# Sequential redesign of a helical minibinder against an Hpt domain-containing protein

## The target and its site

The target was an Hpt domain-containing protein from an unclassified Arthrobacter; the sequence used may be one domain of it. Hpt domains are helical modules that relay phosphoryl groups in bacterial signalling.

Target sequence: MMHRGGQPRLIALGTLLDLSEQMGARTCRQYIGNYLSMWDGRFTRLVQAVEHQDFDAAMDVVLSIKISSHMAGAERLSALASQAQDLVAAYDLAGLRNMVQTIDRCGTETMSFLSASLDVEVSR

The binder was a minibinder of 68 residues.

Starting design: MDFAREMKRLYFEGIFLADDPETQDALDRAYYRALETERRNPDDPELLERAVRRMERLVEEVRRRARR

This is the structural model for those sequences.
């Protein structure tokens, strides 16, 4: 459970620092690059799964978004994916359609932040 | 055993070796299911060890494909 009283942060820099310390800064940067490159495909898969009412496919992709976002420090997007997971398990199509719009906005903001961070070359 | 740390190590090894979306999604799902196993079965170290070994086998298969 993320926390009860507020919206998760867009990006948890502490998570990225932990990853960098454990695996190295180059490894962390490579993961973030892969994460960025995968986003359009993951979001398209989510939209298609919801449009076709394919709850198995929807579950697969929301889990991928949840876990990859958690690893990248994208806490807000990961929390939205977790909420989407609950909606898929409940077969709540209307809730999923609303969540897709929220995920789109948050995902766009998340990817823009991470991409800008890579382009400017995060200094430490 | 530090289950979370070992699963993270294996997950990243697999992700960096995989170059296709399907394999990366499989690694994501395996990591998620391993964390769910821990959450649902905190007192069952044998299930946790099996989850680690499943991830190890998946990563070994990814490693094998990357060498070809």
């Amino acid at each position: 459970m993320m926390h009860r009283g507020g919206q998760p942060r867009l990006i948890a820099l502490g998570t990225l620092l932990d990853l960098s310390e454990q695996m190295g800064a180059r490894t962390c940067r490579q993961y973030i690059g892969n994460y960025l490159s995968m986003w359009d495909g993951r979001f398209t898969r989510l939209v298609q799964a919801v449009e076709h009412q394919d709850f198995d496919a929807a579950m697969d992709v929301v889990l991928s978004i949840k876990i990859s976002s958690h690893m990248a420090g994208a806490e807000r997007l990961s929390a939205l994916a977790s909420q989407a997971q609950d909606l898929v398990a409940a077969y709540d199509l209307a809730g999923l359609r609303n969540m897709v719009q929220t995920i789109d906005r948050c995902g766009t903001e998340t990817m823009s932040f991470l991409s800008a961070s890579l382009d400017v070359e995060v200094s430490r | 055993m530090d289950f979370a740390r070992e699963m993270k190590r294996l997950y990243f090894e697999g992700i960096f070796l995989a170059d296709d979306p399907e394999t990366q999604d499989a690694l994501d799902r395996a990591y998620y299911r391993a964390l769910e196993t821990e959450r649902r079965n905190p007192d069952d170290p044998e299930l946790l060890e099996r989850a680690v070994r499943r991830m190890e086998r998946l990563v070994e298969e990814v490693r094998r494909r990357a060498r070809r």

Nothing here was measured: the structures were computed, and every effect on binding is a model's prediction.

The site lay on target helices and combined two kinds of surface. One was largely apolar, formed by L19, M23, Y31, L63, I67 and M71. The other was polar and basic, with R42 and R45 close to S64. In the starting design, binder helix 1 placed F12 against target L19, M23, Y31 and M71, while Y11 packed on target Y31 and M71 and hydrogen-bonded to Y31. On binder helix 2, D25 formed salt bridges with target R42 and R45, D28 formed another with R42, and Y32 packed on L63 and I67 and hydrogen-bonded to Q85. Each candidate below was compared with the best design so far, called the parent.

## Helix 1 against target Y31

The first candidate carried F16S, on binder helix 1. The mutation was predicted to make binding no different, and the starting design remained the parent. F16 had packed on target T27, Q30 and Y31, whereas S16 made only loose contact with Q30 and N34. Since a large aromatic ring was lost at no predicted cost, its packing probably contributed little.

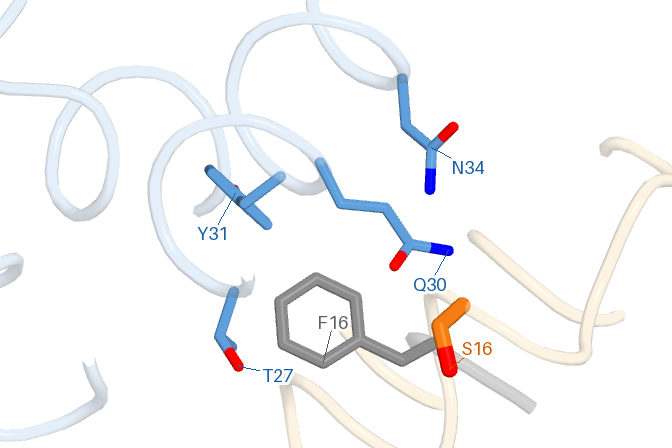
Close-up of F16S, with the old side chain in gray, the new one in orange and target residues T27, Q30, Y31 and N34 in blue. Each close-up shows one of several predicted models, with close polar atoms joined by dashes; only those that persist from model to model count as bonds in the text.

The second candidate combined R5Q/F16M/Q24Y. If tested, it should come out level with the parent, which was therefore retained. Q5, like R5, sat at the margin of target Q22; M16 kept the contacts of F16 with T27, Q30 and Y31; and Y24 still packed on M38. Binder Y11 lost its hydrogen bond to target Y31. The largely preserved packing may explain the result, although the three mutations could not be separated.

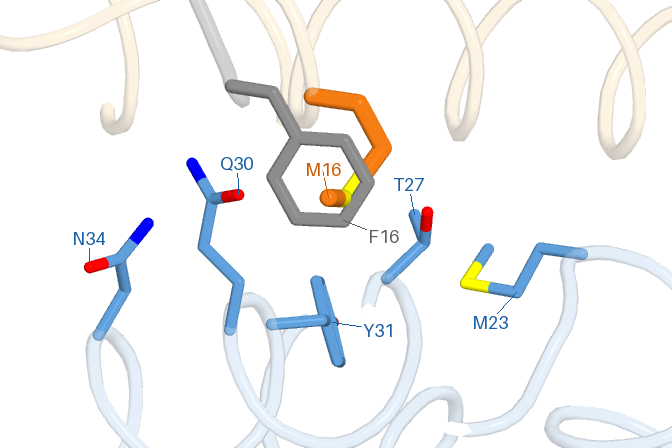
Close-up of F16M, with target residues M23, T27, Q30, Y31 and N34.

## From the interhelical loop to target M38

The third candidate carried D19R, in the loop between binder helices 1 and 2. What it was predicted to do to binding was strengthen it, and D19R was carried forward into a new parent. Neither D19 nor R19 held a steady contact with the target. Elsewhere, binder Q24 gained a hydrogen bond to target N34, but the contacts at position 19 itself did not account for the improvement.

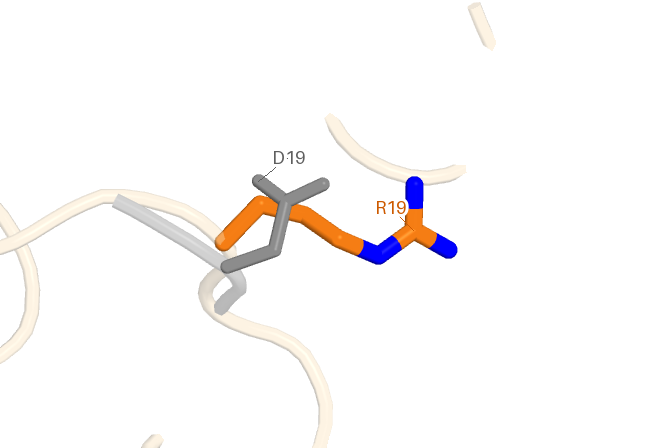
Close-up of D19R, where no target residue is close enough to be drawn.

The next candidate returned to helix 1 with F16L. This mutation was predicted to make binding stronger, and it too was carried forward. In the parent, F16 packed on target M23, T27, Q30 and Y31; L16 kept only Q30 and Y31. Binder Y11 also lost both its hydrogen bond to target Y31 and its packing there. The modelled contacts thus became fewer, and they did not explain the gain.

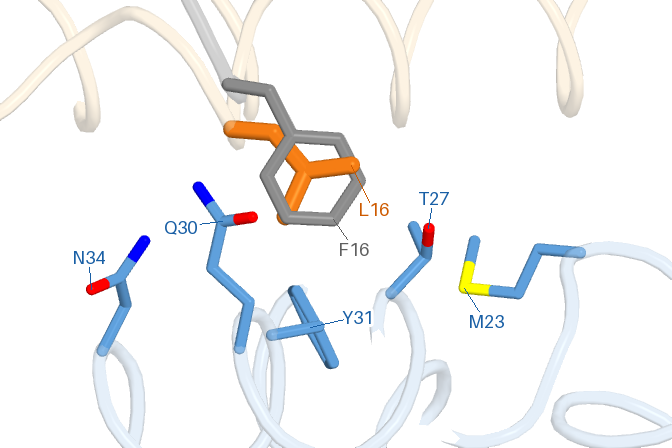
Close-up of F16L, with target residues M23, T27, Q30, Y31 and N34.

The fifth candidate carried Q24F, on binder helix 2. If tested, it should come out behind the parent, which was left unchanged. Both Q24 and F24 packed on target M38, so the main contact survived. The loss of polarity may have been the cost, an inference compatible with the earlier neutral combination, in which Y24 retained a hydroxyl group.

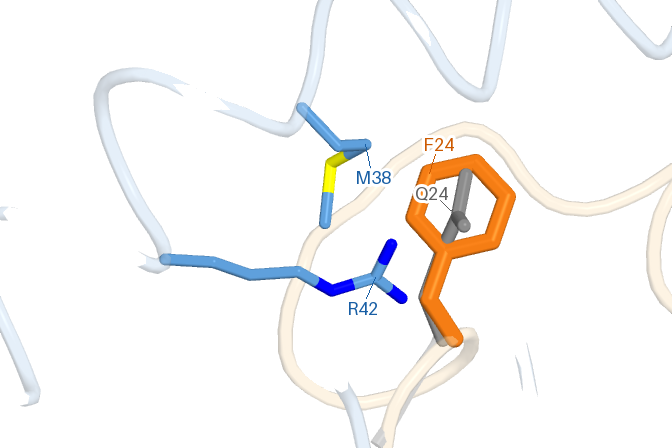
Close-up of Q24F, with target residues M38 and R42.

## Target M71 and the charged face of helix 2

The sixth candidate carried K8S, on helix 1. Its predicted effect on binding was to strengthen it, and S8 entered the parent. K8 had packed on target M71, while the much shorter S8 only grazed that residue. A contact was therefore weakened as the prediction improved, and the interface offered no clear reason.

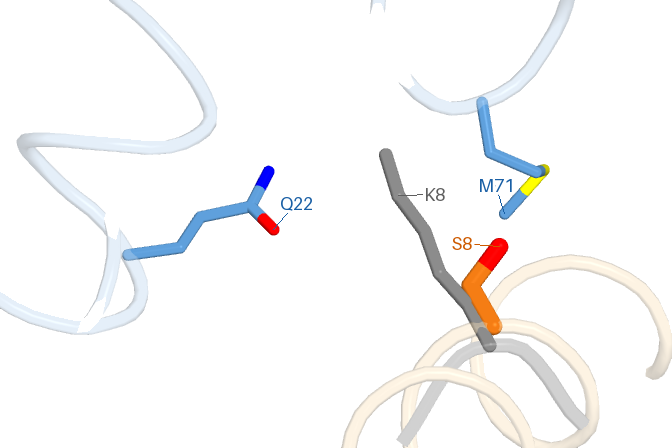
Close-up of K8S, with target residues Q22 and M71.

The seventh candidate combined D25E/R29Q/Y32F, all on helix 2. Together they were predicted to make binding far weaker, and none was kept. D25 had formed salt bridges with target R42 and R45 and a hydrogen bond to S64; E25 retained only the bridge to R45. R29 had lain near the like charge of R45, whereas Q29 hydrogen-bonded to D60. F32 kept the packing on L63 and I67 but, lacking a hydroxyl group, lost the hydrogen bond to Q85. The lost polar contacts may have outweighed the new one, but the individual shares remained unknown.

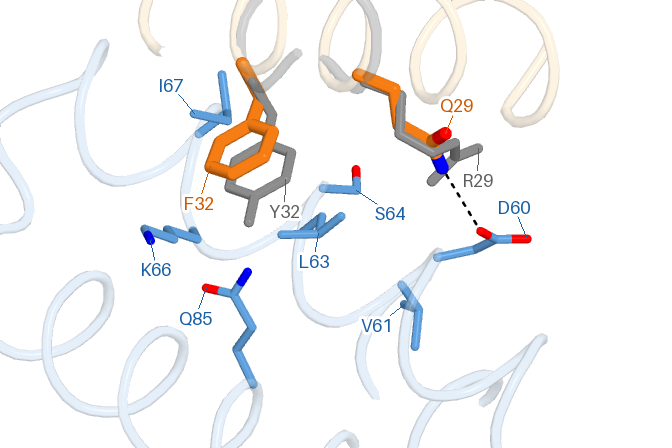
Close-up of Y32F and R29Q, with target residues D60, V61, L63, S64, K66, I67 and Q85.

The eighth candidate combined Y11F/D28A/T37V. If tested, it should come out far behind the parent, which again stood. Y11 had packed on target Y31, I67 and M71; F11 lost I67. D28 had formed a salt bridge with R42 and packed on S64 and I67, but A28 packed on M71 instead. Position 37 had no steady contact in either form. Elsewhere, binder L16, Y31 and Y32 lost their packing on target Y31, I67 and L63, respectively. Removing the negative charge opposite R42 was one plausible cause, though the combination did not isolate it.

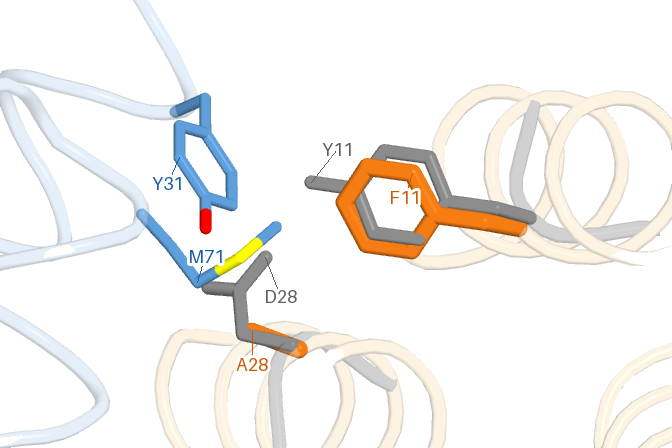
Close-up of Y11F and D28A, with the old binder laid onto the new pose and target residues Y31 and M71.

## The edge from target D18 to M71

The ninth candidate combined S8R/F12V/P21R. What this set was predicted to do to binding was strengthen it, and all three mutations were carried forward. R8 packed on target D18, L19 and M71 and hydrogen-bonded to Q22, where S8 had scarcely reached M71. V12 kept the packing of F12 on M23, Y31 and M71 but lost L19. P21 had packed on M38; R21 packed on R45 despite the like charge. The backbone of binder R5 gained a hydrogen bond to target Q22, and its side chain now packed there, while L16 lost its packing on Y31 and Q24 its hydrogen bond to N34. The length and positive charge of R8 suited an edge containing D18, which may have helped, but no single mutation could be credited.

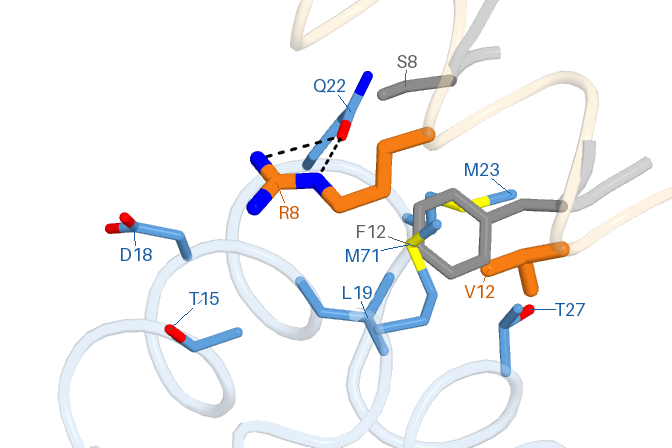
Close-up of F12V and S8R, with target residues T15, D18, L19, Q22, M23, T27 and M71.

## Positions beyond the contact surface

The tenth candidate combined A30L/N41H/V62I, in helix 2, a loop and helix 3. The set was predicted to make binding no different, and the parent was unchanged. None of these positions held a steady target contact before or after mutation, which probably explains the small effect.

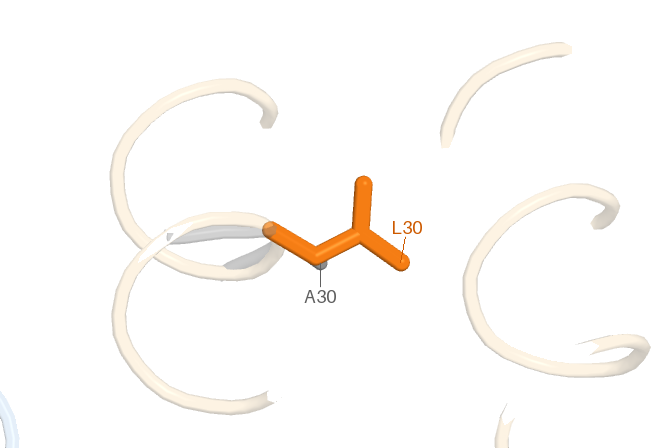
Close-up of A30L, where no target residue is close enough to be drawn.

The eleventh candidate tested T37V alone. If made and assayed, it should come out level with the parent, which was kept. Neither side chain held a steady target contact. The large loss predicted for Y11F/D28A/T37V therefore probably arose from Y11F, D28A or both.

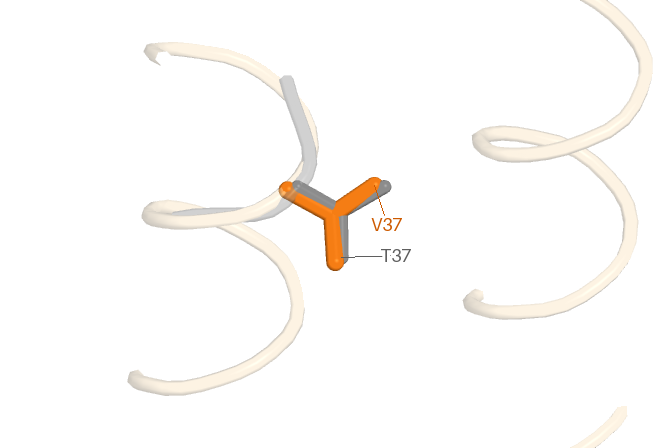
Close-up of T37V, where no target residue is close enough to be drawn.

The twelfth candidate carried R33Y, on helix 2. Its predicted effect on binding was to leave it as it was, and the parent stayed in place. Position 33 had no steady target contact in either form. Nearby, binder Y32 gained packing on target Q85 while D28 lost packing on I67, changes that may have offset one another.

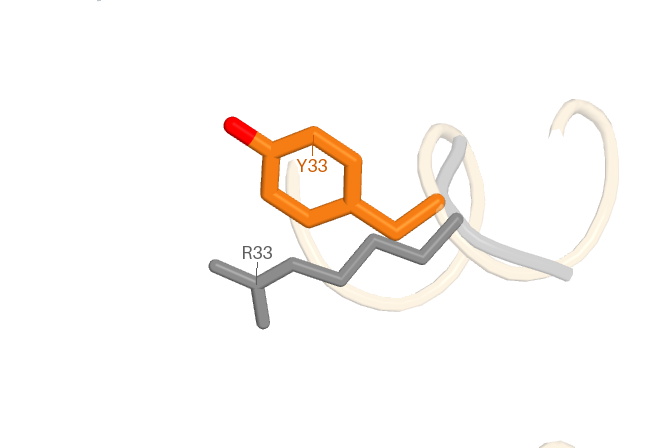
Close-up of R33Y, where no target residue is close enough to be drawn.

The thirteenth candidate carried A4L, near the start of helix 1. It was predicted to make binding no different, and the parent was retained. The larger apolar side chain found no steady target contact, just as A4 had found none, so little change was to be expected.

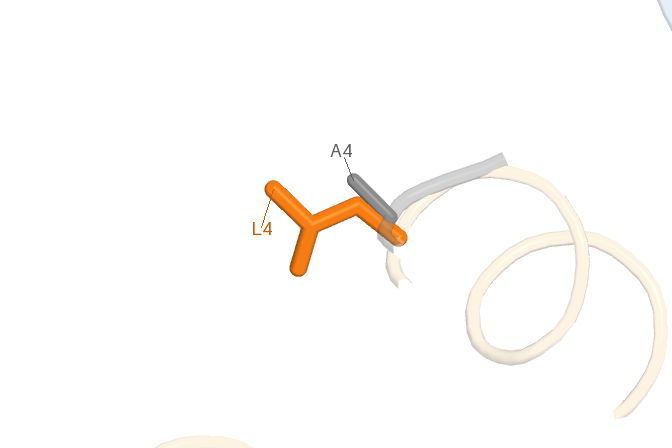
Close-up of A4L, where no target residue is close enough to be drawn.

## The apolar strip and the acidic pair

The fourteenth candidate combined R5Y/V12A/D28E. If tested, it should come out behind the parent, which was not replaced. Y5 preserved both the backbone hydrogen bond to target Q22 and the packing on it. A12 packed only on M23, losing Y31 and M71. E28 gained a salt bridge with R42 and kept its contacts with S64 and I67. Elsewhere, R8 lost D18 and L19, and D25 lost its bridge to R45. The smaller side chain at position 12 may have contributed to the decline, but the mutations were not separated.

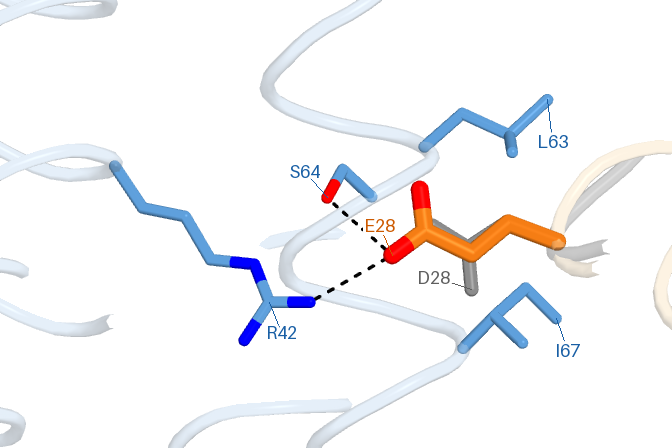
Close-up of D28E, with target residues R42, L63, S64 and I67.

The fifteenth candidate carried Y11H. What it was predicted to do to binding was weaken it, so Y11 was kept. Y11 packed on target Y31, I67 and M71, whereas H11 retained only Y31. V12 also lost its packing on M71, although Q24 regained a hydrogen bond to N34. Histidine is smaller and more polar than tyrosine, which probably suited this apolar strip less well.

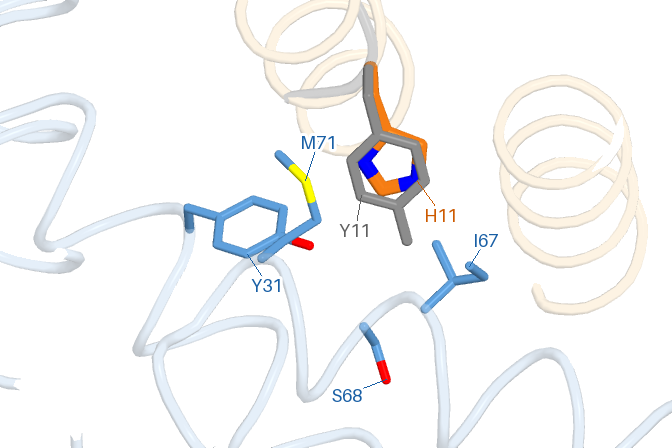
Close-up of Y11H, with target residues Y31, I67, S68 and M71.

The sixteenth candidate carried D25H. The mutation was predicted to make binding no different, and the parent kept D25. D25 had formed a salt bridge with target R45; H25 instead hydrogen-bonded to and packed on D60, while D28 lost packing on I67. The new contact with D60 may have compensated for the lost bridge.

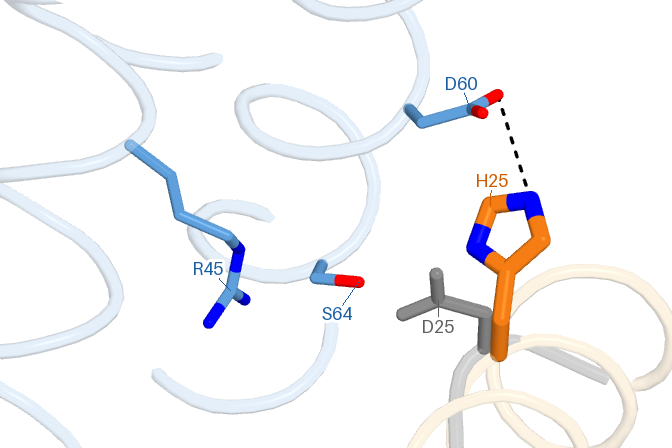
Close-up of D25H, with target residues R45, D60 and S64.

## The final design

The best design overall was the one created by S8R/F12V/P21R. Relative to the starting design it carried K8R/F12V/F16L/D19R/P21R. It was predicted to bind far better than the start, with a confidently modelled interface.

Final design: MDFAREMRRLYVEGILLARDRETQDALDRAYYRALETERRNPDDPELLERAVRRMERLVEEVRRRARR

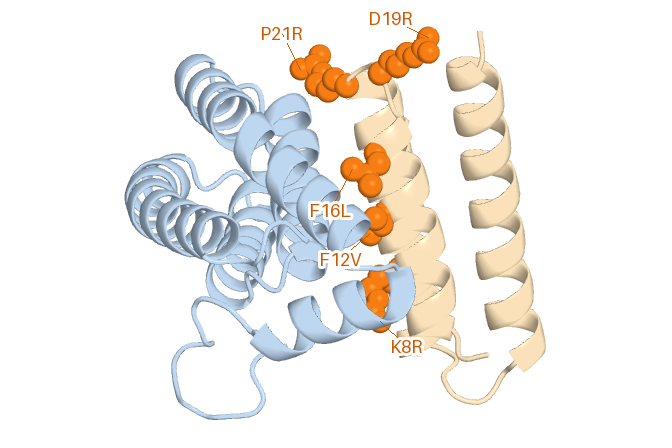
The whole final complex, with the target in pale blue, the binder in pale orange and the side chains that differ from the start as orange spheres.

## What this target wants from a binder

The predictions favored an apolar, partly aromatic strip on binder helix 1 against target M23, Y31, I67 and M71. Position 11 called for tyrosine: histidine alone weakened predicted binding, and phenylalanine appeared in a far weaker combination. Valine served at position 12, while alanine lost packing within a weaker combination. Position 16 was more tolerant, with leucine preferred to phenylalanine. At position 8, serine improved on lysine, and arginine, arriving with two other mutations, reached target D18 and Q22.

On helix 2, the predictions favored keeping D28 near target S64 and R42, and Y32 against L63 and I67, although their replacements were tried only in combinations. D25 paired with R45, yet histidine was tolerated there, so an acid was not strictly required. Glutamine suited position 24 better than phenylalanine. Arginine was favored at position 19 without an explanatory contact; at position 21 its own contribution remained unresolved.

The main things to avoid were shrinking or increasing the polarity of the side chain at position 11, and placing a purely apolar ring at position 24. Removing the acid at position 28 also appeared risky, though that was never isolated. Changes at positions 4, 33 and 37, which lacked steady target contacts, offered no predicted gain.